# A nanobody against a Brevundimonas DUF6916 protein

The target is a DUF6916 domain-containing protein from an unclassified Brevundimonas, possibly just one domain of it: MSVESPPMLLQAYHFTPFAGRQWLVDTQPKAITIQLDEVENLRGGMPGGRDPFVLIFSTPWDTLLVEGHYLMRPGQDAEAVSIHLIPTQTAPGPRRKYHAVFN

The starting binder is a nanobody of 120 residues: EVQLVESGGGLVQPGGSLRLSCTTSTSISSLDFMGWYRQAPGKQRELVASITSGGNTNYADSMKGRFTISRDNARNTVFLEMNNLTTEDTAVYYCNAPRFRGAYYVYDYWGQGTQVTVSS

The site spans the target's N-terminal segment (S2 to L10), a helix (Y13 to F18), the following residues through W23, and a loop and strand from P74 to S82, along with R50 and F102. All structures and binding effects here are computed, not measured. Both chains are numbered sequentially, without an antibody numbering scheme.

Each variant changes the parent, the best binder so far. The first parent has no reliably modelled position on the target.

## The CDR3 loop

Problem: What happens when Y105->L replaces an aromatic CDR3 side chain with an aliphatic one?

Solution: The change is predicted to be deleterious. Neither variant nor parent docks convincingly, so contacts cannot explain it.

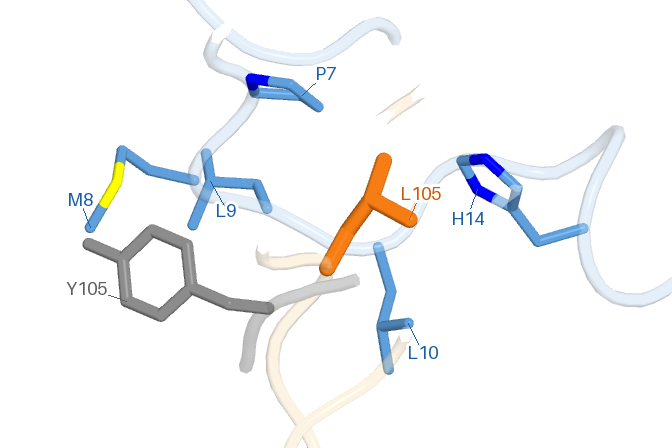
Y105->L with target P7, M8, L9, L10 and H14; close-ups show the old side chain gray, the new one orange and target residues blue. These views use one predicted model apiece and draw its polar contacts as dashes; the text goes by what most predictions agree on, which may be fewer bonds.

Problem: How does G102->L, which adds a side chain in CDR3, fare?

Solution: It ranks worse. Leucine restricts a backbone more than glycine does, but with both placements uncertain, the cause is unknown.

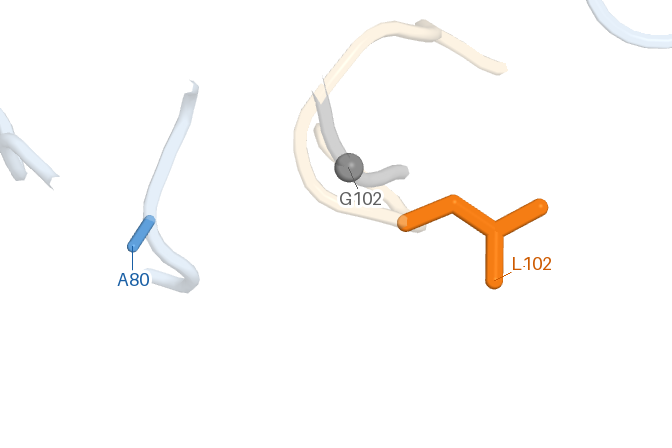
G102->L with target A80.

Problem: What does P98->I do near the start of CDR3?

Solution: The predicted effect is positive, and this variant becomes the parent. The binder now docks credibly, with I98 against H14 of the target helix. Isoleucine may supply useful nonpolar surface, or removing proline may free the loop to fit.

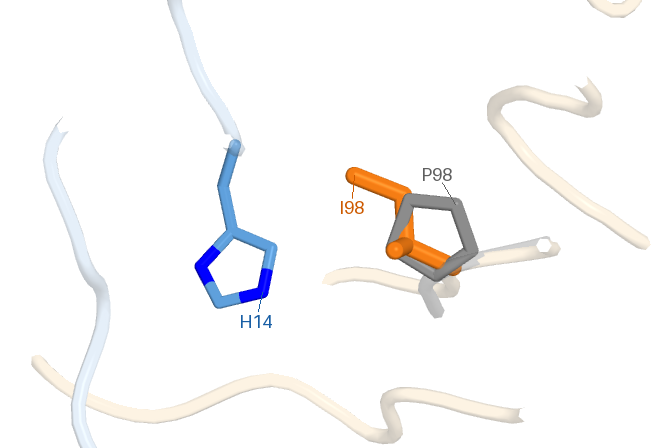
P98->I with target H14.

Problem: What follows from D108->W, exchanging a small CDR3 acid for a large aromatic?

Solution: The calculation strongly disfavors it. D108 lies against target M8 and hydrogen-bonds to Y13 and H14, whereas the variant has no dependable placement. Those bonds may help anchor this parent.

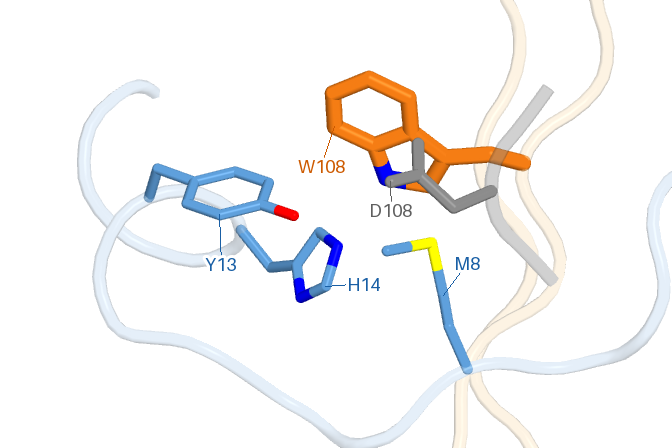
D108->W with target M8, Y13 and H14.

## Around the three loops

Problem: Does lengthening a CDR2 amide, N56->Q, matter?

Solution: It is predicted to be neutral. Both side chains merely graze target R21, so the extra reach apparently finds little here.

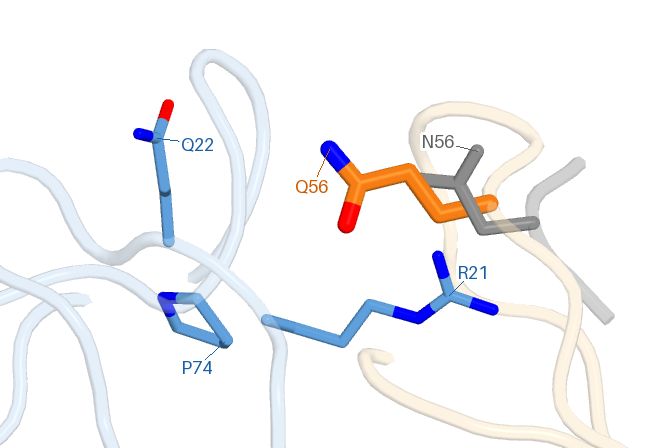
N56->Q with target R21, Q22 and P74.

Problem: What about adding a hydroxyl in CDR3 with A103->S?

Solution: The ranking is essentially unchanged. Alanine rests on target S82, while serine brushes L10, V81, S82 and F102. Binder E1 also loses its hydrogen bonds to target S5, with no evident net cost.

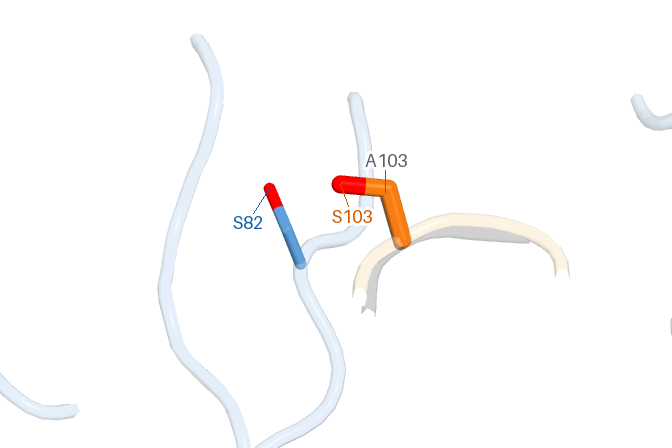
A103->S with target S82.

Problem: How does removing a CDR1 side chain, D32->G, play out?

Solution: The calculation has no real preference. D32 contacts target A78 and E79 and hydrogen-bonds to the E79 backbone; glycine only skims F18, P74 and A78. Binder F100 leaves target F18, but binder E1 and R99 gain contact with target E4 and E79, respectively. Losses and gains may cancel.

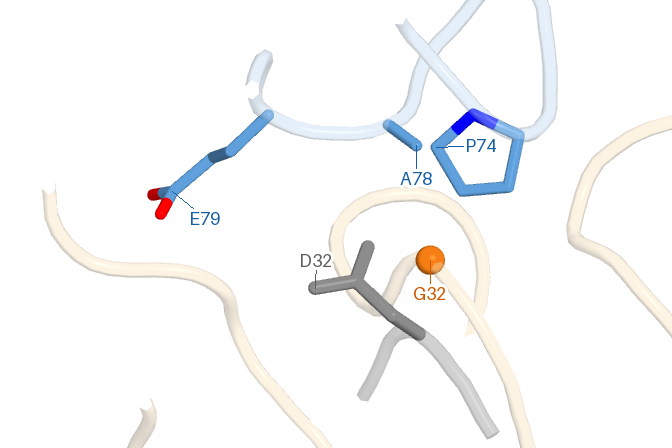
D32->G with target P74, A78 and E79.

## CDR3 and the target's N-terminal segment

Problem: What is the effect of a smaller ring in CDR3, Y104->H?

Solution: It is superior by the score and is carried forward. Both residues make the same main-chain hydrogen bond with target L10, and binder N56 now settles against target R21. The local contacts do not explain the gain.

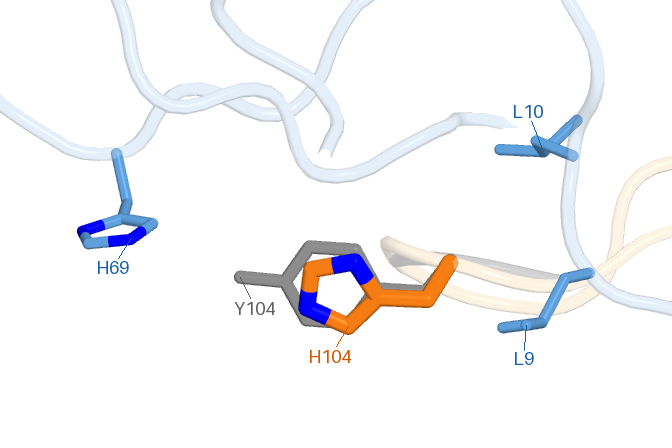
Y104->H with target L9, L10 and H69.

Problem: And a larger ring at that position, H104->W?

Solution: This ranks worse. The backbone bond to target L10 persists; binder D108 gains packing with target Y13, but binder F100 loses target F15. Since histidine outranks both larger aromatics, a compact ring may let the loop sit better.

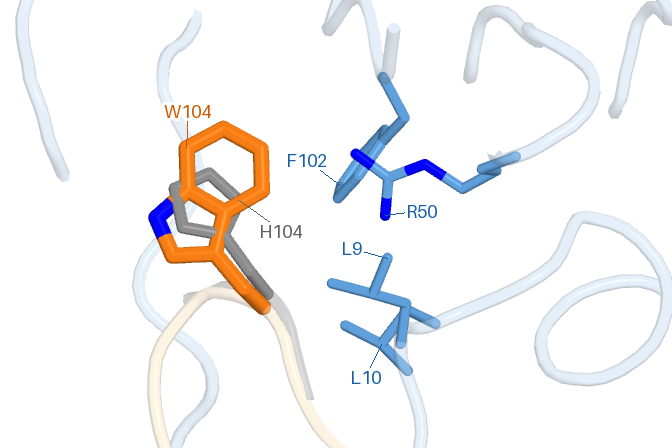
H104->W with target L9, L10, R50 and F102.

Problem: How do N56->S/F100->Y/Y105->I/Y109->F, spanning CDR2 and CDR3, act together?

Solution: The predicted effect is strongly negative, and the docking becomes unreliable. In the parent, N56 meets target R21, Y105 lies along P7, M8 and L9, and Y109 hydrogen-bonds to E4. F100 occupies a hydrophobic pocket of target L10, F15, F18, W23, P74 and V81. A hydroxyl might suit that pocket poorly, but no single change can be blamed.

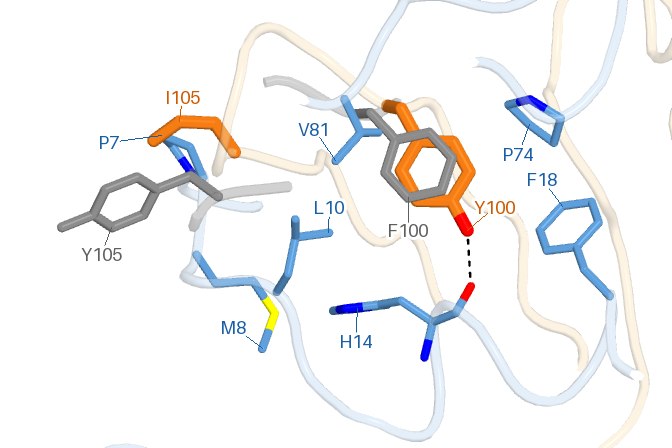
F100->Y/Y105->I with target P7, M8, L10, H14, F18, P74 and V81.

Problem: What does the added bulk of V106->W do in CDR3?

Solution: It is far inferior by the score. V106 pairs its backbone with target M8 and nestles against M8, L10 and H14. With tryptophan, no trustworthy arrangement emerges, suggesting that the space is too tight for an indole.

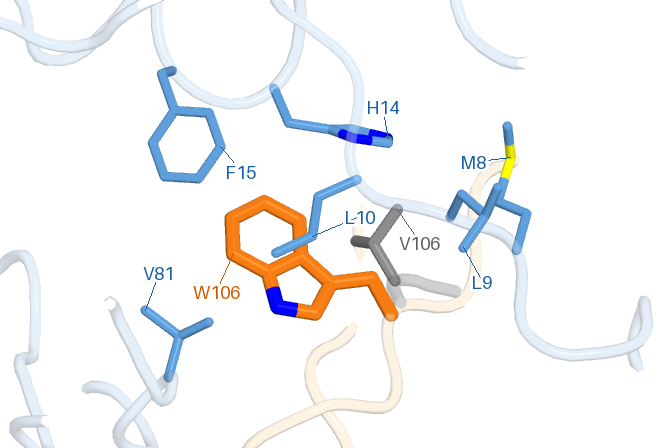
V106->W with target M8, L9, L10, H14, F15 and V81.

Problem: How does D108->W behave now that the parent carries H104?

Solution: It again ranks far worse. This time tryptophan is placed against target M8, Y13 and H14, but aspartate's hydrogen bonds are gone and binder I98 loses target H14. In this background, the new packing apparently cannot repay those losses.

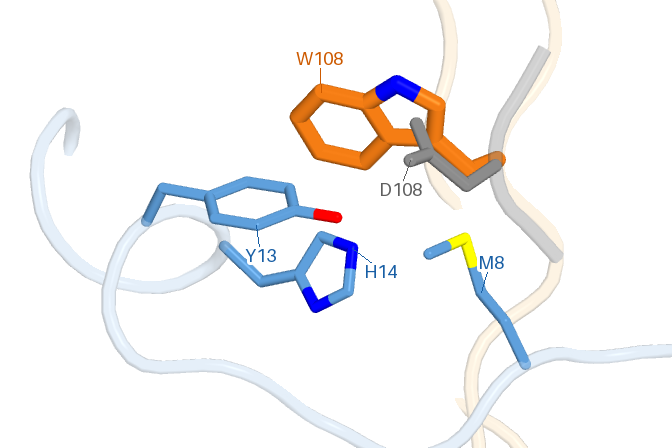
D108->W with target M8, Y13 and H14.

Problem: What comes of F100->L, one hydrophobic CDR3 residue for another?

Solution: It is predicted to be deleterious. Leucine keeps target P74 and V81 and adds E79, but loses L10, F15, F18 and W23, probably underfilling the pocket. Binder N56 also leaves target R21. A new backbone bond from binder A103 to target S82, and packing of binder D108 on target Y13, seem insufficient compensation.

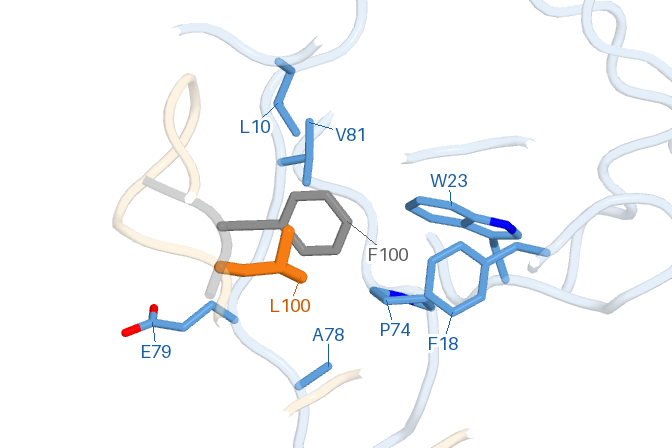
F100->L with target L10, F18, W23, P74, A78, E79 and V81.

Problem: What about a flexible nonpolar side chain, D108->M?

Solution: The calculation disfavors it heavily. Methionine retains contact with target M8 but not the hydrogen bonds to Y13 and H14, and binder E1 loses a bond to target S5. This parent seems to depend on aspartate's polar contacts.

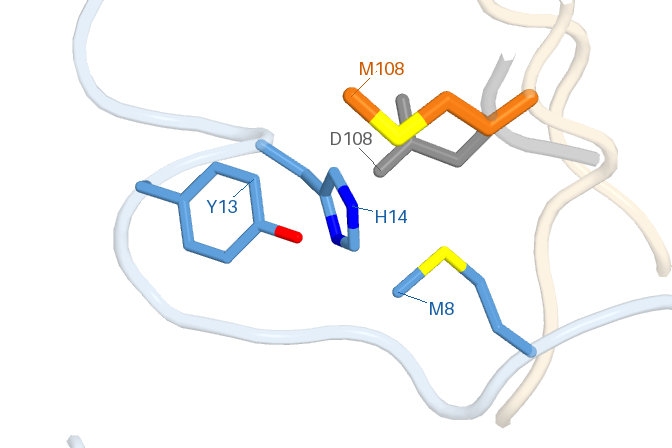
D108->M with target M8, Y13 and H14.

Problem: How does the branched side chain of A103->T compare?

Solution: Its predicted effect is negative. Both residues rest on target S82, so the contacts offer no explanation. Since serine was neutral earlier, branching is a likelier cause than the hydroxyl.

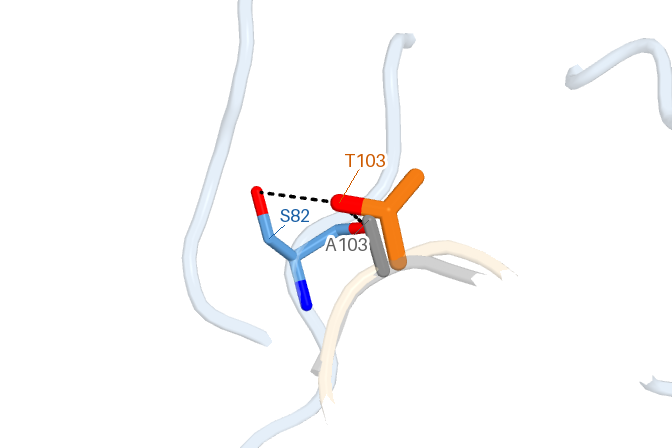
A103->T with target S82.

## CDR1, CDR2 and their neighbors

Problem: What results from S29->I/D32->G/N56->Q/D108->W, across all three loops?

Solution: The combination ranks far better and becomes the parent. I29 reaches target D77, where serine had no lasting contact. G32 gives up the bond to the target's E79 backbone and lightly touches F18, P74 and A78. Q56 keeps target R21, adds Q22 and hydrogen-bonds to its backbone. W108 trades hydrogen bonds for packing across target M8, Y13 and H14.

Binder S53 also meets target P74, binder G54 bonds to it backbone to backbone, and binder R99 contacts target E79. Tried singly, D32->G and N56->Q were neutral, D108->W was strongly disfavored, and S29->I is untested. The changes may cooperate to seat CDR2 more closely, but none can take the credit alone.

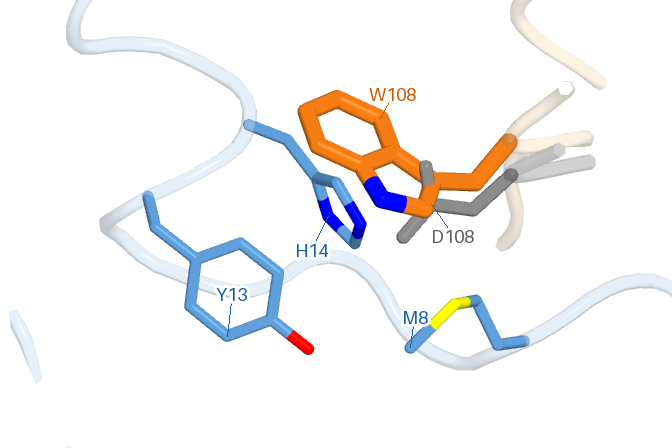
D108->W with target M8, Y13 and H14.

Problem: What happens when F33->A removes a ring from CDR1?

Solution: It is predicted to be beneficial and is kept. Phenylalanine contacts target P17 and F18, alanine only F18. However, binder L47 now meets target T16, binder S50 meets P17, and binder N58 hydrogen-bonds to R21. The ring may have held these neighbors away from the target.

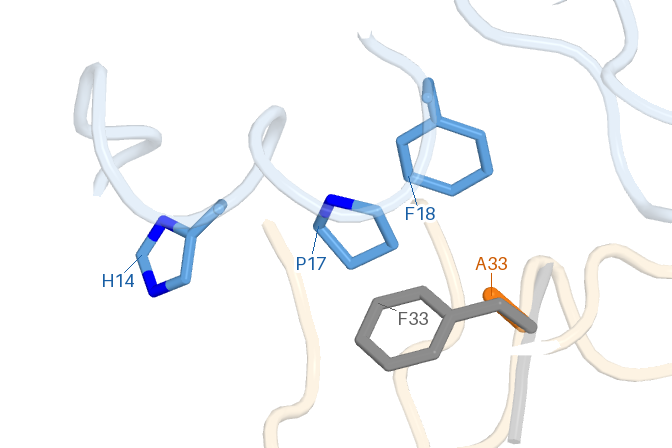
F33->A with target H14, P17 and F18.

## The whole interface

The best design carries S29->I/D32->G/F33->A/N56->Q/P98->I/Y104->H/D108->W. It ranks far better than the start, and its interface is modelled with confidence.

Final sequence: EVQLVESGGGLVQPGGSLRLSCTTSTSIISLGAMGWYRQAPGKQRELVASITSGGQTNYADSMKGRFTISRDNARNTVFLEMNNLTTEDTAVYYCNAIRFRGAHYVYWYWGQGTQVTVSS

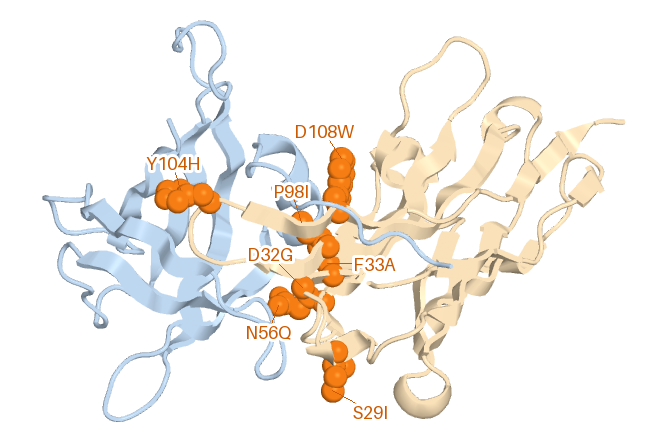
The final complex, with the target pale blue, the binder pale orange and side chains that differ from the start as orange spheres.

The predictions favor a CDR3 that follows the target's N-terminal segment, with the backbones of binder H104 and V106 bonded to target L10 and M8, and binder Y105 and Y107 covering target P6 to L9. They favor phenylalanine at binder position 100 in the hydrophobic pocket, isoleucine at 98 against the helix, a small unbranched residue at 103, histidine at 104 and compact valine at 106.

On the other flank, they favor alanine at binder position 33, which appears to let the framework and CDR2 approach. There, binder G54, Q56, T57 and N58 supply hydrogen bonds to target P74, Q22, R21 and the P17 and A19 backbones.

The calculation advises against leucine at binder position 100, threonine at 103, and tryptophan at 104 or 106. Position 108 depends on context: replacing its hydrogen-bonding aspartate is disfavored in every single change tried, and tryptophan is favored only in the company of I29, G32 and Q56.